The surface this nanobody covers is a patch of helices and loops on the PTS system transporter subunit IIB from Actinomycetes, where aliphatic side chains and glycines lie among several acidic residues. Every structure and binding change described here is a computational prediction rather than an experimental observation.

Target sequence: MASKAEKIVAGLGGLDNIEEIEGCITRLRTEVNDPELVDEAALKAAGAHGVVKMGTAIQVVIGTDADPIAAEIEDMM

Starting nanobody: QVQLQESGGGLVQPGGSLRLSCAASGSVSSIIAMGWYRQPPGKQREWVATIFSSGTIKYADSVKGRFAISRDNAKNTVYLQMNDLKPEDTAVYYCNALLLLGQSWGQGTQVTVSS

The predicted pose of the binder on its target:
């Protein structure tokens, strides 16, 4: 089974699509290379309550585990 | 690793149809999206269509309404149904698999639309 962090990475278009990521309480704040590779349905299936896209800046509202998930993703990078 | 095998290319008259297939093998559970790109003669490779593992589908503007991408999960195969083909659709069509880390590419299949 893919971890929650891996499912979030998949929804963001894969590791190579993530330029920056950090946790902010309940949000993952990300910068991506290609926003067209972002799959909002996959992010919601992974537990996101919302996804906000502003160009290449993608915020994923996932809950109070945002900081540990961001750390897991950074370790993959 | 993921291996991709395209098939279904060929020569067709304008207005005709072709169906491309791309069978994936290997570590297929790592695939997050599959899609098609094409490289017209003397031009750079361009994106055509993508189907995400979630079922989300996206198309390039130039093919919307004429091309349809679909997936058979049991066969790990993605299809591109190409209808109302035009000479500008002539290209080598490449299957692509987007992975958690990196991508895989097929060898390509030639589609030629000519009288």
């Amino acid at each position: 089974m893919a971890s929650k962090a891996e499912k979030i990475v998949a929804g963001l278009g894969g590791l190579d699509n993530i330029e920056e990521i950090e946790g902010c309480i309940t949000r993952l704040r990300t910068e991506v290379n290609d926003p067209e590779l972002v799959d909002e349905a996959a992010l919601k299936a992974a537990g996101a309550h919302g996804v906000v896209k502003m160009g290449t800046a993608i915020q994923v509202v996932i809950g109070t585990d945002a900081d540990p998930i961001a750390a897991e993703i950074e370790d993959m990078m | 690793q993921v291996q991709l095998q395209e098939s279904g290319g060929g020569l067709v008259q304008p207005g005709g149809s072709l169906r491309l297939s791309c069978a994936a093998s290997g570590s297929v559970s790592s695939i997050i999206a599959m899609g098609w790109y094409r490289q017209p003669p003397g031009k750079q490779r361009e994106w055509v269509a993508t189907i995400f593992s979630s079922g989300t589908i996206k198309y390039a503007d130039s093919v919307k309404g004429r091309f349809a991408i679909s997936r058979d999960n049991a066969k790990n195969t993605v299809y591109l149904q190409m209808n109302d083909l035009k000479p500008e659709d002539t290209a080598v069509y490449y299957c692509n698999a987007l992975l958690l880390l990196g991508q895989s590419w097929g060898q390509g299949t030639q589609v030629t639309v000519s009288s």

Numbering runs sequentially along each chain, not by an antibody scheme. The nanobody's CDR2 gathers around target Leu37 and Asp39, CDR1 touches target Ala10 and Gly13, and CDR3 lies mainly along target Val9 to Asp16.

The first mutant has tyrosine in place of Phe52, which rests against target Leu37 and Asp39, and threonine in place of Leu100, which covers target Val9 and Ala10. Predicted affinity decreases sharply. No reliable pose emerges, so although both substitutions add polarity, neither can be singled out.

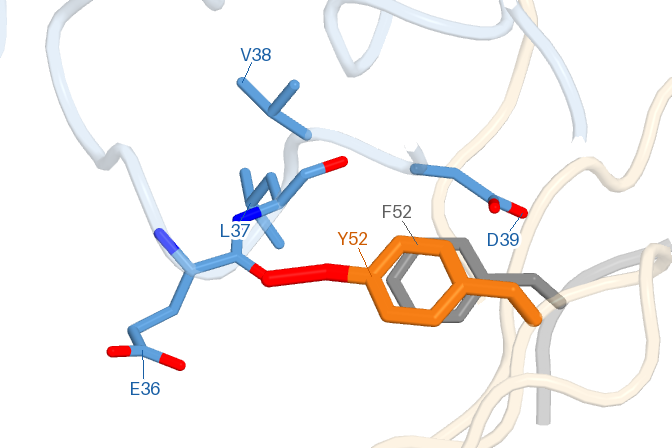
Tyrosine in place of Phe52 near target Leu37 and Asp39, with the old side chain gray, the new one orange and target residues blue. Throughout, dashed lines are the polar contacts of just the one model drawn; the text counts only contacts that most of the models share.

Next comes lysine in place of Ser54, a hydrogen-bond partner of target Asp39. This mutant is far inferior by the score and cannot be placed confidently. Apparently an opposite charge is no substitute for a short hydroxyl side chain.

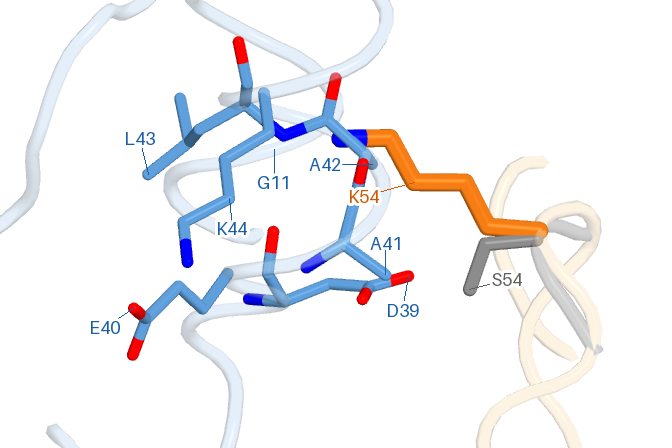
Lysine in place of Ser54, overlaid on the earlier pose near target Asp39 and Ala42.

Tyrosine in place of Ser54 is paired with alanine in place of Gly102, whose backbone hydrogen-bonds to target Asp16. The pair is expected to reduce affinity. Tyr54 reaches target Ala42 and Ala45, but both positions lose their hydrogen bonds, which probably outweighs the new packing.

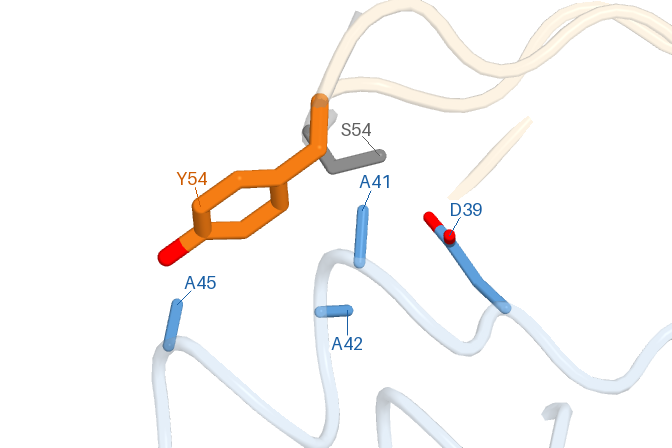
Tyrosine in place of Ser54, with target Asp39, Ala42 and Ala45.

Asparagine in place of Ser54 comes with tyrosine in place of Lys58, which forms a salt bridge with target Glu36 and bonds to the backbone there and at Val38. Predicted affinity decreases greatly. The pose is uncertain, perhaps because two polar anchors are disturbed together.

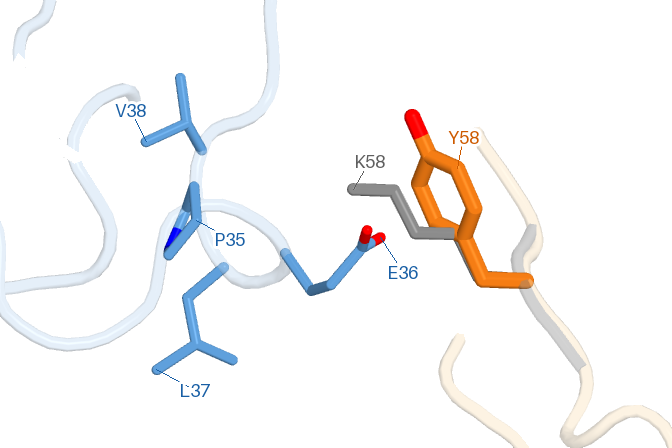
Tyrosine in place of Lys58, overlaid on the earlier pose near target Glu36 and Val38.

Another mutant has leucine in place of Ile32, which touches target Ala10 and Gly13, and valine in place of Leu98, which touches target Gly13 and Leu37. It is inferior by the score. Both positions let go of Gly13, and binder Leu100 leaves Ala10, suggesting that shape matters alongside hydrophobicity.

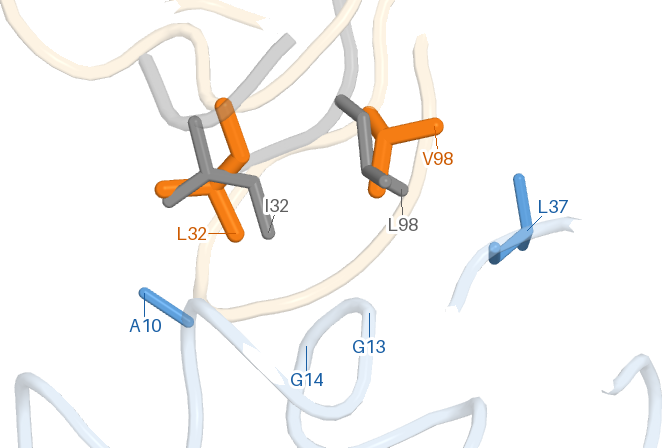
Leucine in place of Ile32 and valine in place of Leu98, with target Ala10, Gly13 and Leu37.

Leucine in place of Ile32 returns with aspartate in place of Ser54, the partner of target Asp39. This is expected to reduce affinity severely. There is no dependable pose, though repulsion between neighboring carboxylates is a plausible contributor.

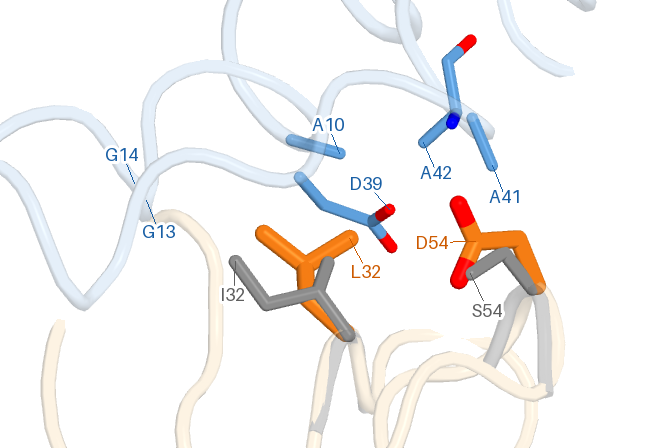
Leucine in place of Ile32 and aspartate in place of Ser54, overlaid on the earlier pose near target Ala10 and Asp39.

With arginine alone in place of Ile32, over target Ala10 and Gly13, predicted affinity decreases steeply. The complex is poorly defined; those small residues probably offer little to a long, charged side chain.

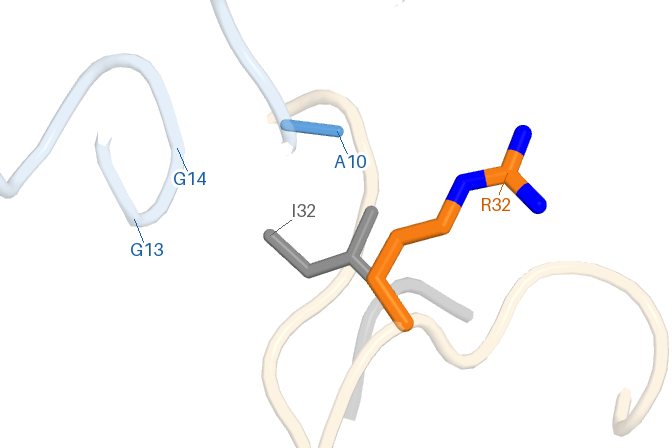
Arginine in place of Ile32, with target Ala10, Gly13 and Gly14.

Still on the starting design, threonine goes in place of both Met34, which has no steady target contact, and Ser54, bonded to target Asp39. The mutant is superior by the score and becomes the best design so far. Thr54 keeps the bond and adds packing against Asp39 and Ala42, while binder Ile32 leaves target Gly13. The extra methyl group may explain the gain, but Thr34 could contribute too.

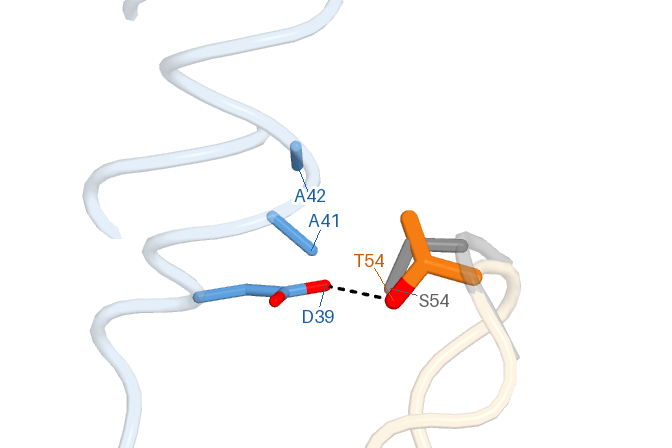
Threonine in place of Ser54, with target Asp39, Ala41 and Ala42.

On this new background, arginine in place of Thr54 alters that contact with target Asp39 and Ala42. Predicted affinity decreases sharply. No convincing pose forms, and as with lysine, a long cation seems ill suited here.

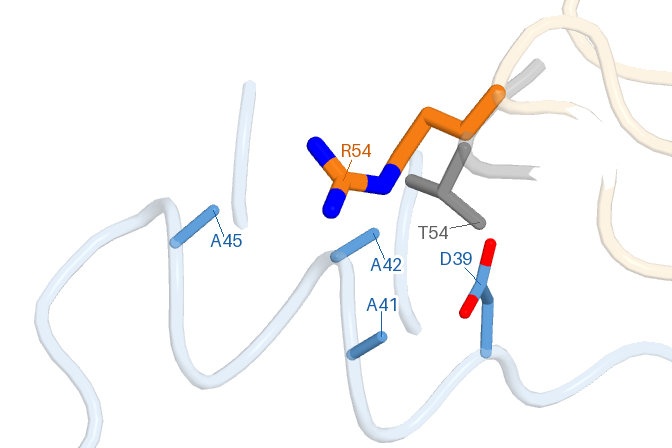
Arginine in place of Thr54, with target Asp39, Ala42 and Ala45.

Arginine in place of Leu100, now touching target Glu6, Val9 and Ala10, accompanies histidine in place of Leu101, which leans on target Leu15. The result is far inferior by the score. Lost hydrophobic packing is a likely cause, although no trustworthy pose confirms it.

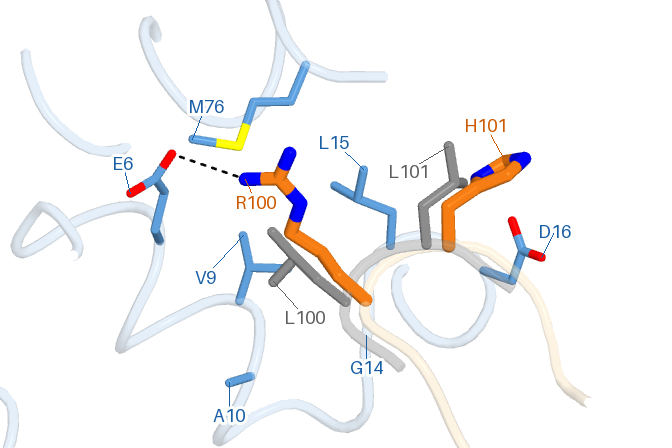
Arginine in place of Leu100 and histidine in place of Leu101, with target Glu6, Val9 and Leu15.

Tyrosines in place of Phe52 and Thr54, both in contact with target Asp39, are expected to reduce affinity greatly. The binder finds no settled position, possibly because the fit around that aspartate is disrupted.

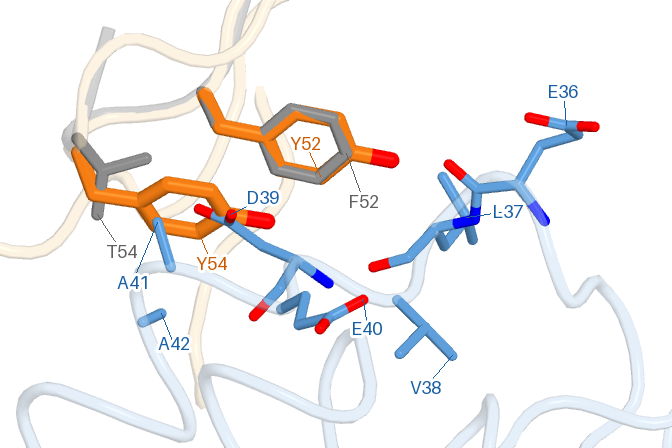
Tyrosines in place of Phe52 and Thr54, overlaid on the earlier pose near target Leu37, Asp39 and Ala42.

Glutamate goes in place of Leu100, against target Glu6, Val9 and Ala10. Predicted affinity decreases drastically, and the pose is unresolved. A carboxylate would presumably suit neither the nonpolar surface nor the charge of Glu6.

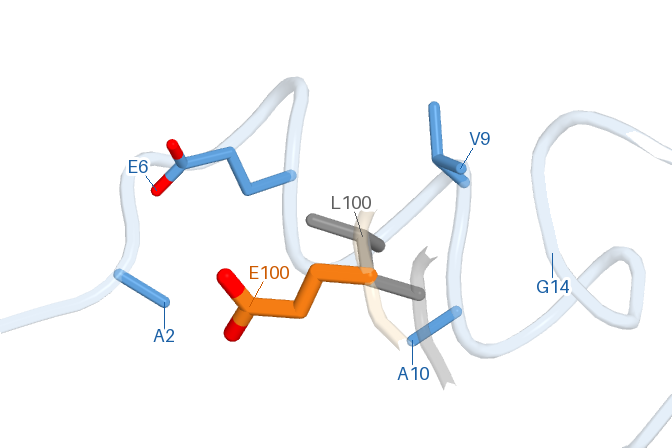
Glutamate in place of Leu100, with target Glu6, Val9 and Ala10.

Valine in place of Thr54 exchanges the hydroxyl that bonds to target Asp39 for a methyl group. It is far inferior by the score. Val54 still meets target Ala42 but loses Asp39. Because the shape hardly changes, this points strongly to the importance of the hydrogen bond.

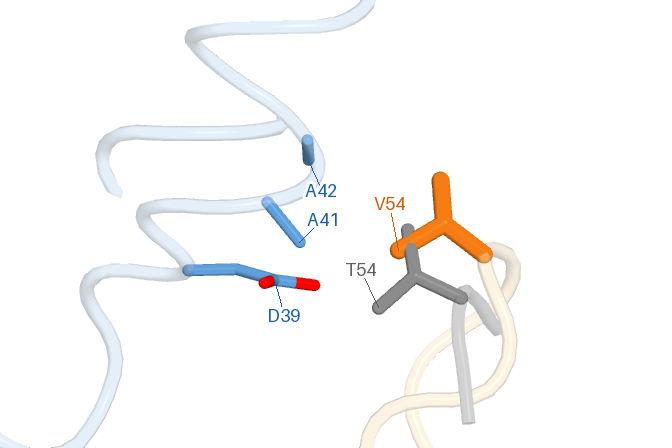
Valine in place of Thr54, with target Asp39 and Ala42.

Asparagine in place of Thr54, at target Asp39, is combined with serine in place of Leu100, at target Val9 and its neighbors. They are expected to reduce affinity substantially. Without a credible pose, altered bonding geometry and lost packing both remain possible causes.

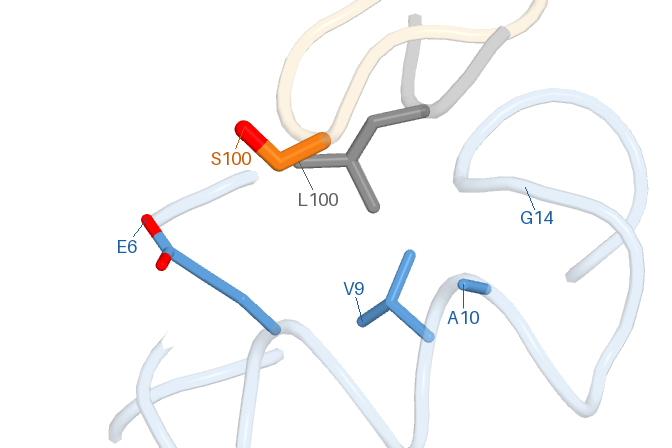
Serine in place of Leu100, with target Glu6, Val9 and Ala10.

Glutamine in place of Phe52 removes the ring lying on target Leu37 and Asp39. Predicted affinity decreases greatly, leaving no clear binding mode. A flexible amide probably cannot reproduce that flat, nonpolar face.

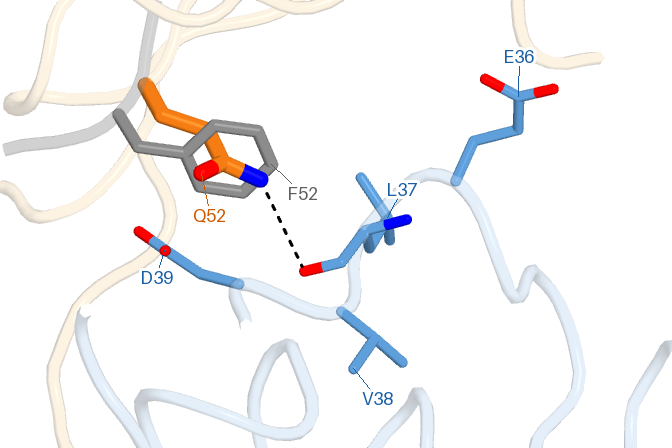
Glutamine in place of Phe52, with target Leu37 and Asp39.

Arginine in place of Leu101 changes the side chain resting on target Leu15. Predicted affinity increases, and the substitution is carried forward. Arg101 keeps that contact and hydrogen-bonds to the backbone of target Met76, so its aliphatic stem seems to stand in for leucine while its tip reaches further.

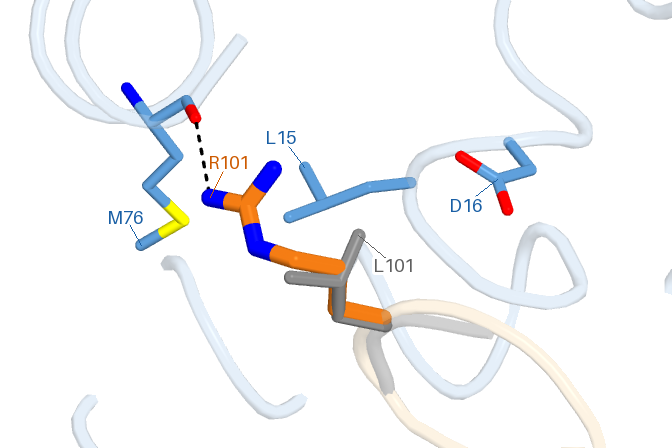
Arginine in place of Leu101, with target Leu15, Asp16 and Met76.

Glycine in place of Ala33, which makes no lasting target contact, comes with arginine in place of Gly102, the backbone partner of target Asp16. The pair is expected to enhance affinity, and both join the best design so far. Arg102 only grazes Asp16. Binder Trp47 gains contact with target Glu36, but Lys58 loses its bonds to that residue and Leu98 leaves target Gly13. These contacts do not readily explain the gain.

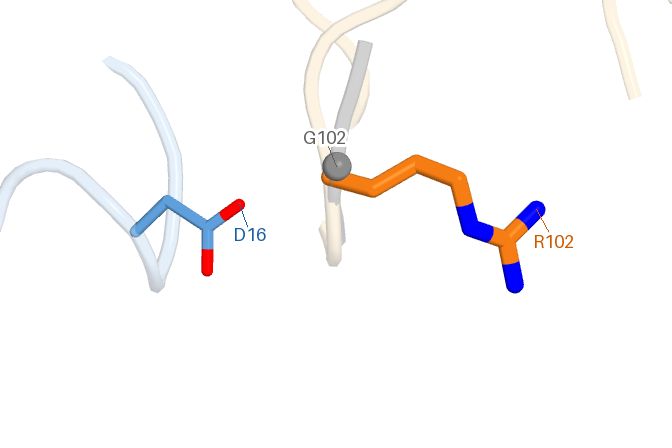
Arginine in place of Gly102, with target Asp16.

Valine in place of Leu98, on target Leu37, is tried with isoleucine in place of Leu100, on target Glu6 and Val9. The mutant is inferior by the score. Those contacts persist, with target Gly13 and Met76 added, so the cost may lie in something subtler, such as β-branching in the loop.

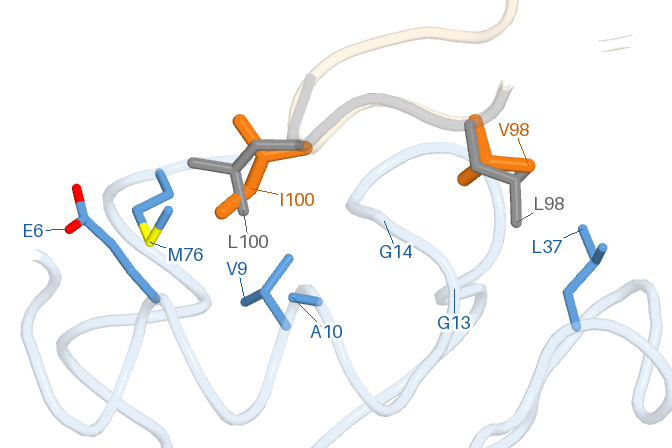
Valine in place of Leu98 and isoleucine in place of Leu100, with target Val9, Gly13, Leu37 and Met76.

Tryptophan in place of Phe52 and phenylalanine in place of Leu100 enlarge the side chains over target Leu37 and Val9, respectively. Predicted affinity decreases sharply. Trp52 adds target Glu36, Phe100 adds packing against target Leu15 and Met76, and binder Tyr37 bonds to target Asp34. The broader contact leaves the loss unexplained, though the bulk may strain the fit.

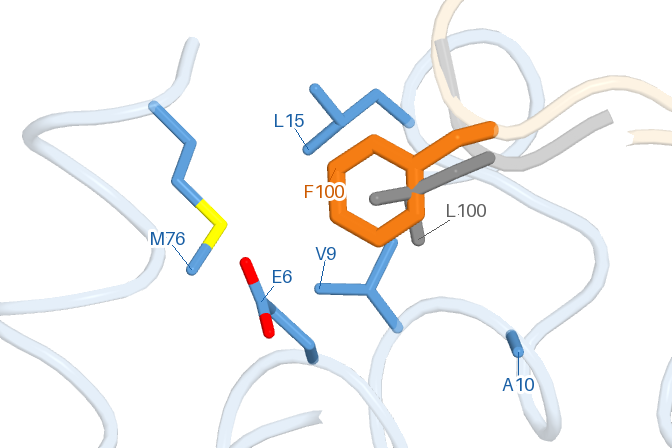
Phenylalanine in place of Leu100, with target Glu6, Val9, Leu15 and Met76.

The best design overall carries Gly33, Thr34, Thr54, Arg101 and Arg102. It is far superior to the start by the score, and its interface is confidently predicted.

Final nanobody: QVQLQESGGGLVQPGGSLRLSCAASGSVSSIIGTGWYRQPPGKQREWVATIFSTGTIKYADSVKGRFAISRDNAKNTVYLQMNDLKPEDTAVYYCNALLLRRQSWGQGTQVTVSS

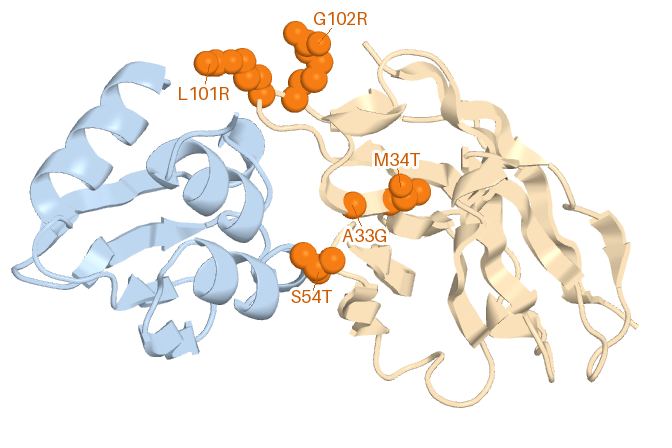
The final complex, with the target pale blue, the binder pale orange and side chains that differ from the start as orange spheres.

For this target, the predictions favor small hydroxyl side chains around its Asp39, supplied by binder Thr54 and the unvaried Thr56. They favor Phe52 and Leu98 over target Leu37, Ile32 on target Ala10, and Leu100 against target Glu6 and Val9, with its backbone bonded to target Leu15. Binder Lys58 holds the backbone of target Val38, and Trp47 meets target Glu36. Arginine suits binder position 101, although its bond to target Met76 is absent from the final model, while Arg102 is supported only together with Gly33. The changes to avoid in the binder are charge or loss of the short hydroxyl at 54, polar or charged replacements at 32, 52 and 100, and enlarging 52 and 100 together, even when that adds contacts.